# Shaping a nanobody against a Microcystis immunity protein

The target is the Immunity protein 40 domain-containing protein from Microcystis.

Target sequence: MLKEQQLFDLYSSYGFTQGEELYLPISHSLNFLQDCQQNELAIIGIEGFIYENGEIIPQLDLIADFSSISTSDWQNYQNICNSAAKNFLLSVNIKDKSMVFNFVILSRYEWENSIYSRFK

Starting nanobody, numbered sequentially along the chain: QVQLVESGGGLVQAGGSLRLSCAASGFTFTYPAEAWYRQAPGKEREWVAAIFWRRGTTRYADSVKGRFTISRDNAKNTVYLQMNSLKPEDTAVYYCNVAQLVDVASNEQYWGQGTQVTVSA

Co-folded model of the target and the binder:
């Protein structure tokens, strides 16, 4: 089971890192999402950007925030978040090859110690 | 209803400073992101700075790095743009933009009406 940092390190060669944040093109973002699902990680936010000439330009219409989801069960929480993340990424009309994404991730451990769990 | 009230624009000499504010009301949740854009006469609107809900990460356009600082005061529900070492090319109408997603397929964006910044030589 890979921890968030190990998965982040694995994907660093498929995108780029700036300010300790990983940025991935859409094709690798879908793979990253699948690996998050397999490693007890929930995607709770997605931020989209245009990367041009070394500049990371935010696209505020490409922001997804699932952090308001609250369940009593980790498996349901993870499935709802990551399914929503997948649907968001599939809904993006990629007409600009410069599009990259970063992700806000919550581990099972973090979820169990957070306001997102009803069992705290 | 969400409303954005921008303030702090004006006329300033080159090398001077201004602080723009964007006060938001009508939200039931913390903003996921806020950005400042600007538009000079005859030019397309361009991104200037952004602050993201994710850990308060800040990003800047290359033309303003080191001179401008974006920050947020959650208690006042207000985002600031501190502009230092202003240049004539910073002259523009500055717009506040707030984005909040309400679900996977919906994106609600809100724009202020803009505030004029004029930098004289």

All structures and binding effects here are predictions from computer-modelled interfaces, not measurements.

## The CDR1 loop

The first variant, P32F, scores below the starting nanobody, which serves as the template until a variant improves on it. The replacement trades a rigid proline in the binder's CDR1 for a large aromatic side chain. Neither version settles into a reliable position on the target, so no contact explains the drop.

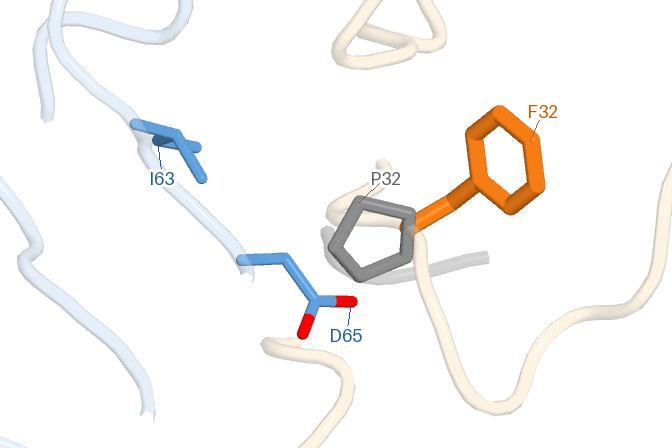
P32F near target Ile63 and Asp65, with the old side chain in gray, the new one in orange and target residues in blue. The close-ups each come from a single predicted structure, whose polar contacts are dashed; only those that persist from model to model count as bonds in the text.

Next door, A33T is predicted to be harmful. Threonine adds a hydroxyl group and a branch close to the backbone, where alanine has only a methyl. The binder's placement is uncertain with either residue, leaving the cause open, and Ala33 stays.

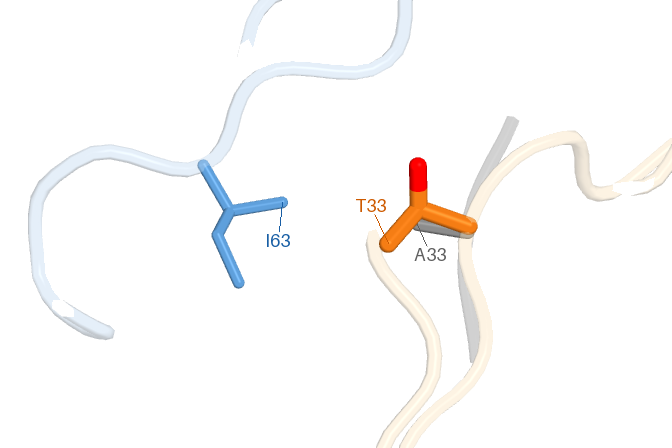
A33T beside target Ile63, with the old binder laid onto the new pose.

## The CDR3 loop

L101G is predicted to be tolerated, scoring about level with the template. Glycine removes the side chain and frees the backbone, but it finds no consistent partner on the target. With nothing gained, the replacement is not carried forward.

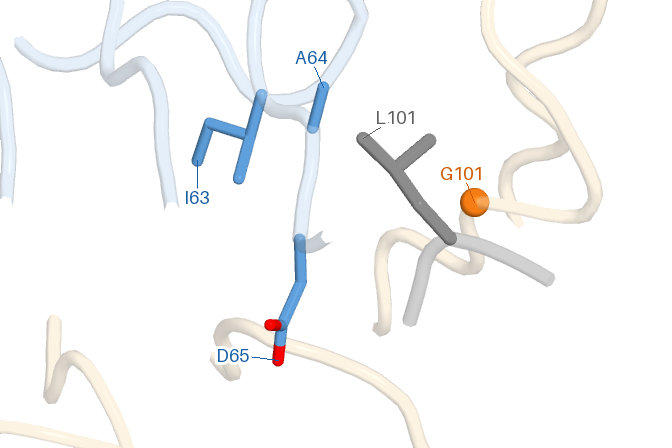
L101G with target Ile63, Ala64 and Asp65.

With L101P, predicted affinity is essentially unchanged. Proline restricts the backbone where glycine loosens it, yet neither matters much in this template. The proline variant has no dependable binding orientation, and the binder keeps Leu101.

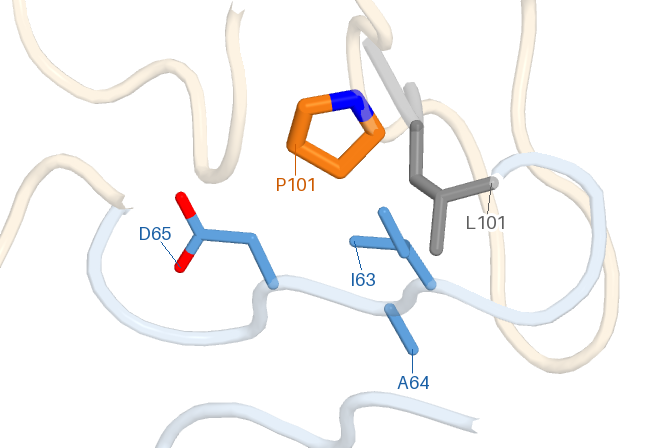
L101P with target Ile63, Ala64 and Asp65.

The double replacement N107M+Q109Y is predicted to bind more weakly. Two polar amides in CDR3 give way to a flexible methionine and an aromatic tyrosine. The complex remains poorly defined, and the loss cannot be assigned to either change alone.

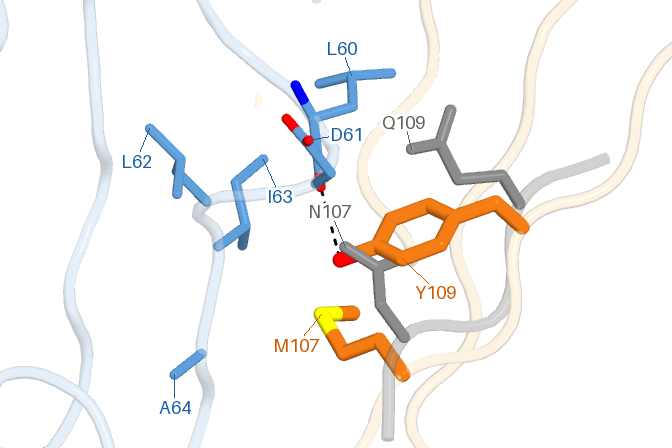
N107M+Q109Y alongside the target stretch from Leu60 to Ala64.

N107F also scores below the template. Phenylalanine offers a broad nonpolar face, but the binder still has no clear seat on the target, so there are no trustworthy contacts to interpret.

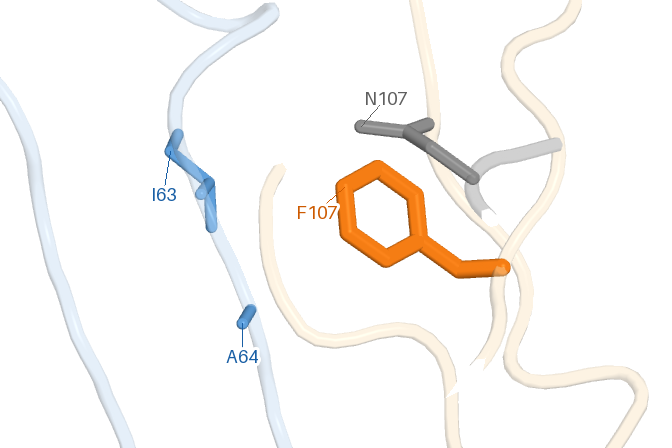
N107F near target Ile63 and Ala64, with the old binder laid onto the new pose.

With N107V, predicted affinity increases. The binder now takes up a defined position, with its Val107 resting against target Asp61 and Ile63. Valine is about the size of asparagine but nonpolar, which suits an isoleucine neighbour. Given the phenylalanine result, compact shape probably matters as well as hydrophobicity. This variant becomes the template.

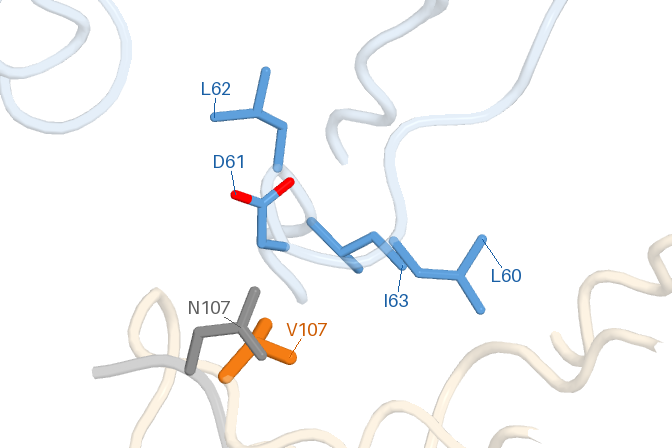
N107V with target Leu60, Asp61, Leu62 and Ile63.

## CDR2 and the target's strands

On the new template, F52R is predicted to be severely damaging. The binder's Phe52 lies against target Glu47, Pro58 and Ile63, and with arginine the defined binding arrangement disappears. Although arginine could in principle pair with the glutamate, the proline and isoleucine likely make this a poor place to bury a charge.

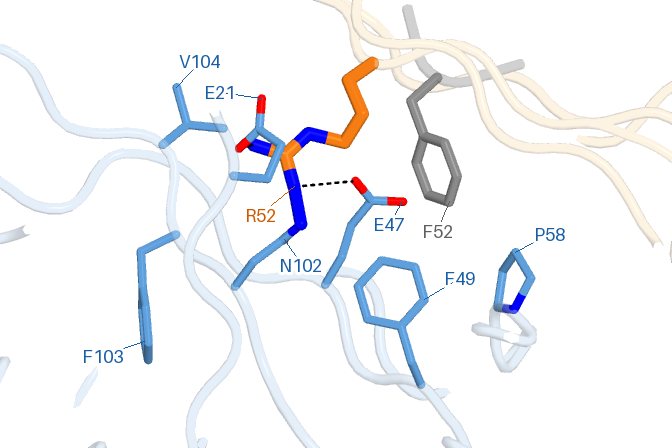
F52R among target residues including Glu21, Glu47, Phe49 and Pro58.

F52W is predicted to bind much more weakly. Tryptophan preserves the aromatic character of Phe52, yet the binder can no longer be placed reliably. Its double ring may be too large for the space beside target Pro58 and Ile63.

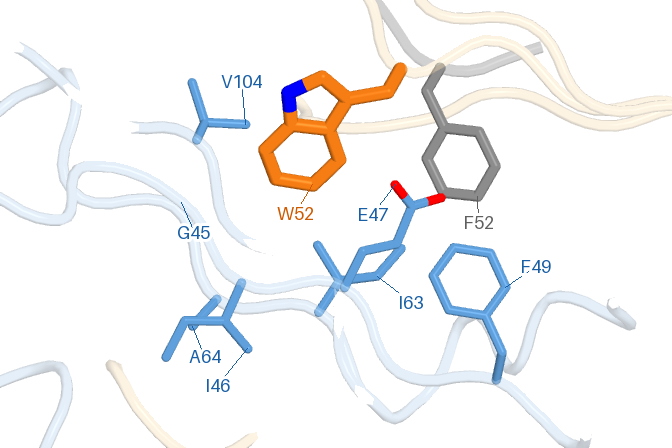
F52W among target residues including Glu47, Phe49 and Ile63.

F52H scores far below the template, and again the complex becomes uncertain. Histidine is a little smaller than phenylalanine, so excess bulk cannot be the whole story. Its polar ring is probably a poor match for the nonpolar parts of this patch. The template retains Phe52.

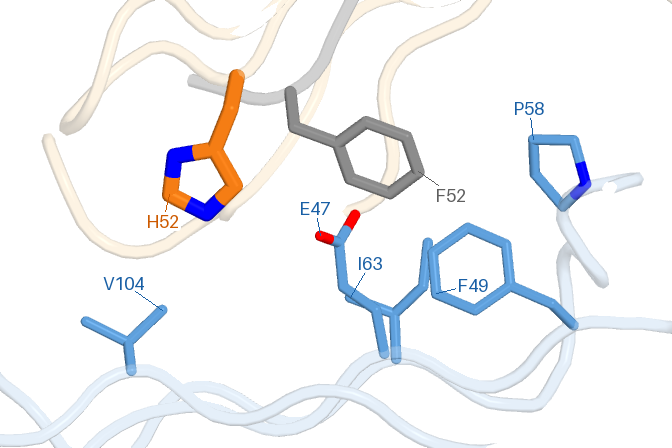
F52H with target Glu47, Phe49, Pro58, Ile63 and Val104.

Two residues along, R54G sharply decreases predicted affinity. The binder's Arg54 leans on target Asp65 and forms a salt bridge with it. Glycine can do neither, and the binder loses its settled orientation. Both the missing side chain and a floppier CDR2 could contribute.

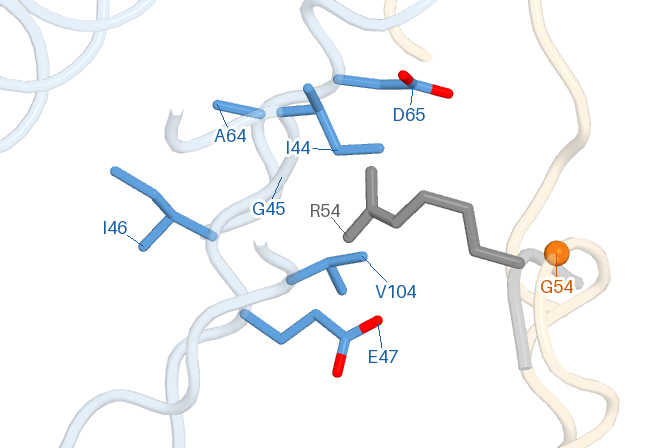
R54G near target Gly45, Glu47, Asp65 and Val104, with the variant laid onto the earlier design's pose.

P32V+R54L is predicted to bind more tightly. In CDR1, Val32 reaches target Ile63, whereas Pro32 has no lasting contact. In CDR2, Leu54 gives up the salt bridge but still touches target Asp65, and adds target Gly45 and Val104. The binder's neighbouring Arg55 also trades a hydrogen bond with target Asn102 for one with the backbone of target Phe103.

Nonpolar packing may more than repay the lost charge pair, though neither replacement can be credited separately. Both join Val107 in the template.

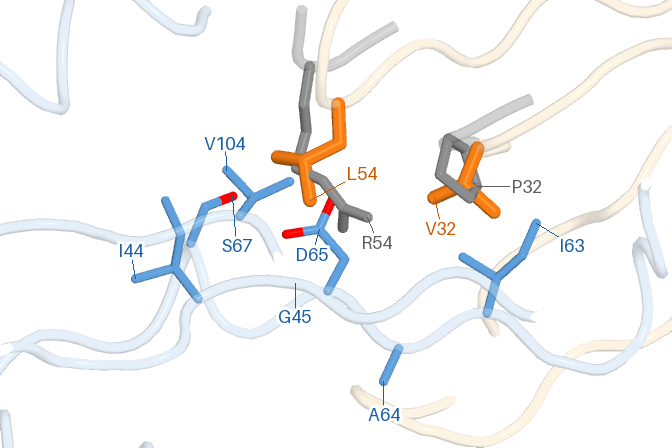
P32V+R54L with target residues including Gly45, Ile63, Asp65 and Val104.

## Around the target's Asp61 and Asp65

V107R is predicted to be harmful. Arg107 hydrogen-bonds to the backbone of target Asp61 and reaches target Phe88, but loses valine's contact with target Ile63. Elsewhere in CDR3, the binder's Val104 loses its backbone-to-backbone hydrogen bond with target Asp65, and its Ala105 comes away from target Phe88. The long side chain seems to gain its contacts at the expense of the surrounding loop, and Val107 stays.

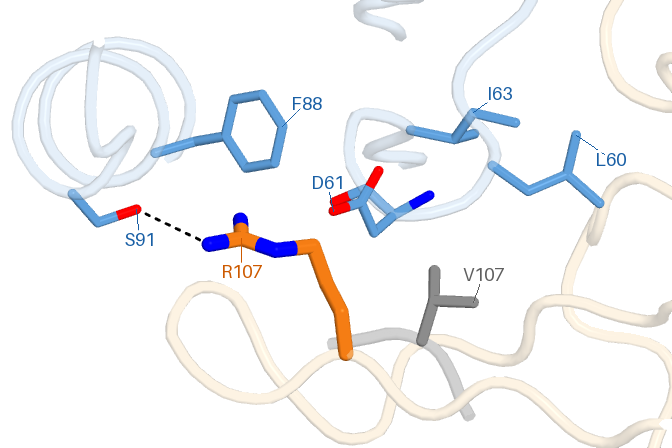
V107R with target Leu60, Asp61, Ile63, Phe88 and Ser91.

With L54E, predicted affinity decreases steeply. Where leucine fits against target Gly45, Asp65 and Val104, glutamate brings a negative charge close to that of Asp65. The binder's Phe52 also loses touch with target Phe49, and its Arg55 loses the hydrogen bond to target Phe103. Charge repulsion plausibly unsettles this whole part of CDR2.

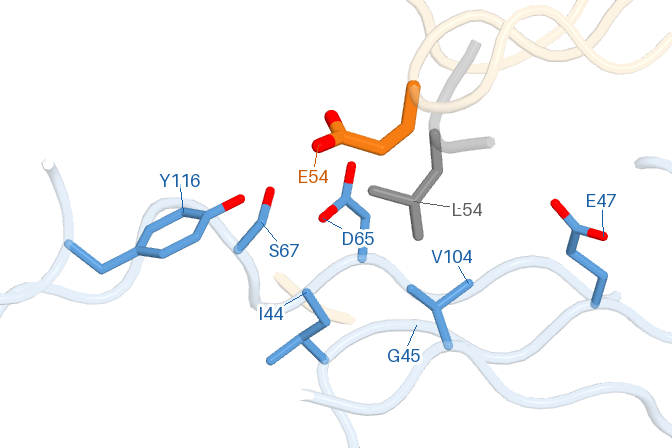
L54E with target residues including Gly45, Glu47, Asp65 and Val104.

## The target surface from Pro58 to Asp65

F52L is predicted to be advantageous. Leu52 keeps phenylalanine's contacts with target Glu47, Phe49 and Pro58, though not with Ile63. The binder's Leu54 now reaches target Glu47, while its Ala99 parts from target Leu60.

This exchange of contacts does not by itself explain the gain. Set beside arginine, tryptophan and histidine, however, leucine suggests that the site suits a moderately sized nonpolar side chain and has no need for a ring. Leu52 enters the template.

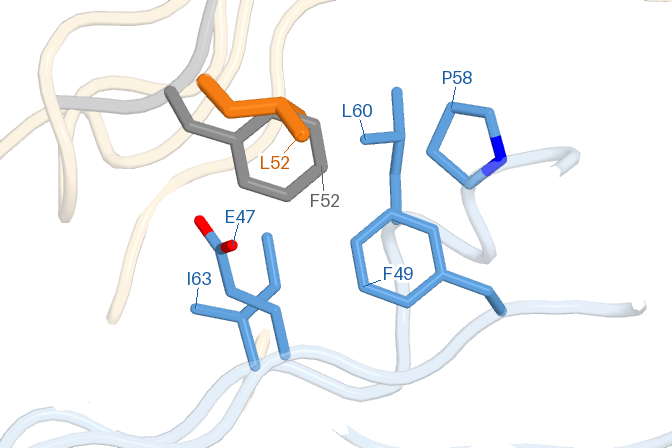
F52L with target Glu47, Phe49, Pro58, Leu60 and Ile63.

In CDR1, A33F is predicted to be highly damaging. The binder's Ala33 sits against target Leu60, and with phenylalanine no convincing arrangement of the complex remains. There may be room for little more than a methyl group, which would also fit the earlier threonine result.

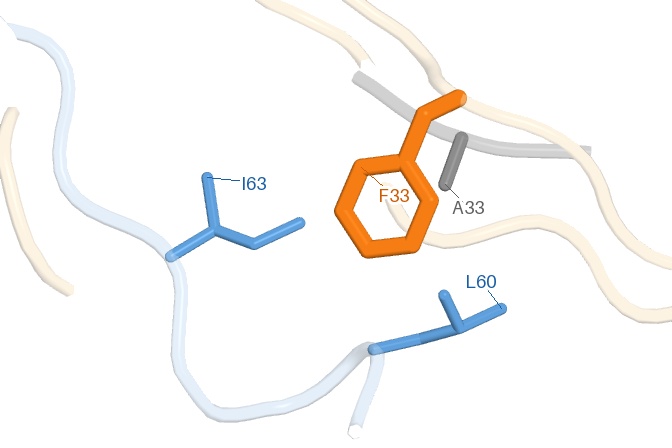
A33F with target Leu60 and Ile63.

L54D+L101I scores far below the template. Before the change, the binder's Leu54 touches target Gly45, Glu47, Ile63 and Asp65, and its Leu101 also meets Asp65. Afterwards, the binder's position is unresolved. An aspartate near two acidic target residues recalls the repulsion suggested by L54E, but the isoleucine may share responsibility. Neither replacement is kept.

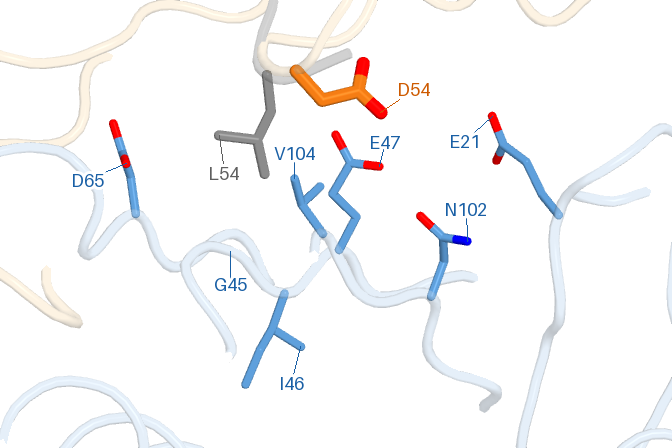
L54D with target residues including Gly45, Glu47, Asp65 and Val104.

L101V is predicted to bind far more weakly. The binder's Leu101 presses against target Asp65, whereas the shorter valine only grazes target Ile63 and Asp65. Contact between binder Ala99 and target Leu60 returns but does not compensate. Leucine's reach appears to matter in this template. Glycine and proline may have been harmless earlier because the starting nanobody had no well-defined interface to disturb.

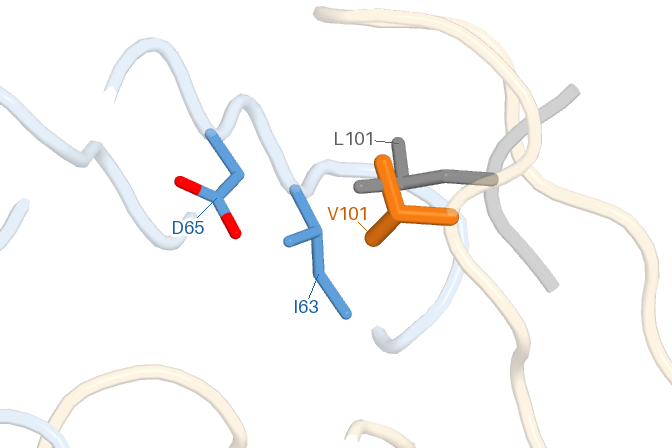
L101V with target Ile63 and Asp65.

## The whole interface

The best design carries P32V+F52L+R54L+N107V. It scores far above the starting nanobody, and its interface is modelled with confidence.

Final sequence: QVQLVESGGGLVQAGGSLRLSCAASGFTFTYVAEAWYRQAPGKEREWVAAILWLRGTTRYADSVKGRFTISRDNAKNTVYLQMNSLKPEDTAVYYCNVAQLVDVASVEQYWGQGTQVTVSA

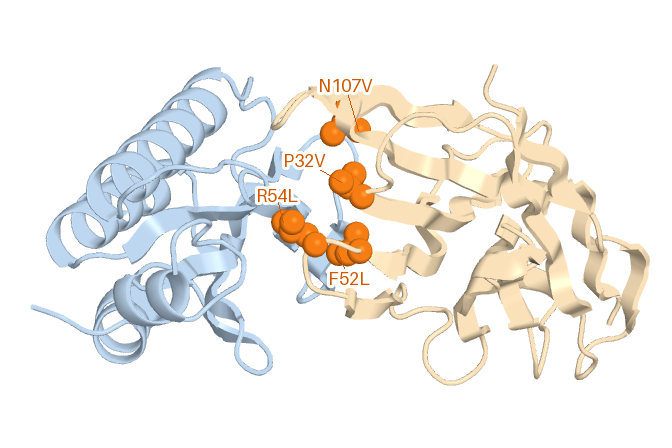
The whole final complex, with the target in pale blue, the binder in pale orange and the side chains of P32V+F52L+R54L+N107V as orange spheres.

The predictions favor small to medium aliphatic side chains at the heart of this interface, despite the target's many acidic residues. In CDR2, Leu52 covers target Glu47, Phe49 and Pro58, while Leu54 covers target Gly45, Glu47, Ile63 and Asp65. Valines at binder positions 32 and 107 both meet target Ile63, although only Val107 shows its benefit in isolation. Binder position 33 does best as a small alanine against target Leu60, and position 101 as a leucine long enough to rest on target Asp65.

Unchanged residues complete the modelled interface, though their importance is not tested individually. The binder's Arg55 and Arg59 form salt bridges with target Glu21 and hydrogen-bond to the target's Phe103 backbone and Tyr23, respectively. Framework Trp47 lies on target Ile57 and Pro58. In CDR3, Val104 pairs backbone to backbone with target Asp65, Ala105 touches target Phe88, and Gln109 meets target Leu60.

The predictions disfavor an acidic residue or glycine at binder position 54, polar or oversized side chains at 52, added bulk at 33, large residues at 107, and a shorter side chain at 101 once the interface has formed. What they favor is a closely fitted nonpolar surface, with positive charge beside target Glu21 and negative charge kept away from target Asp65.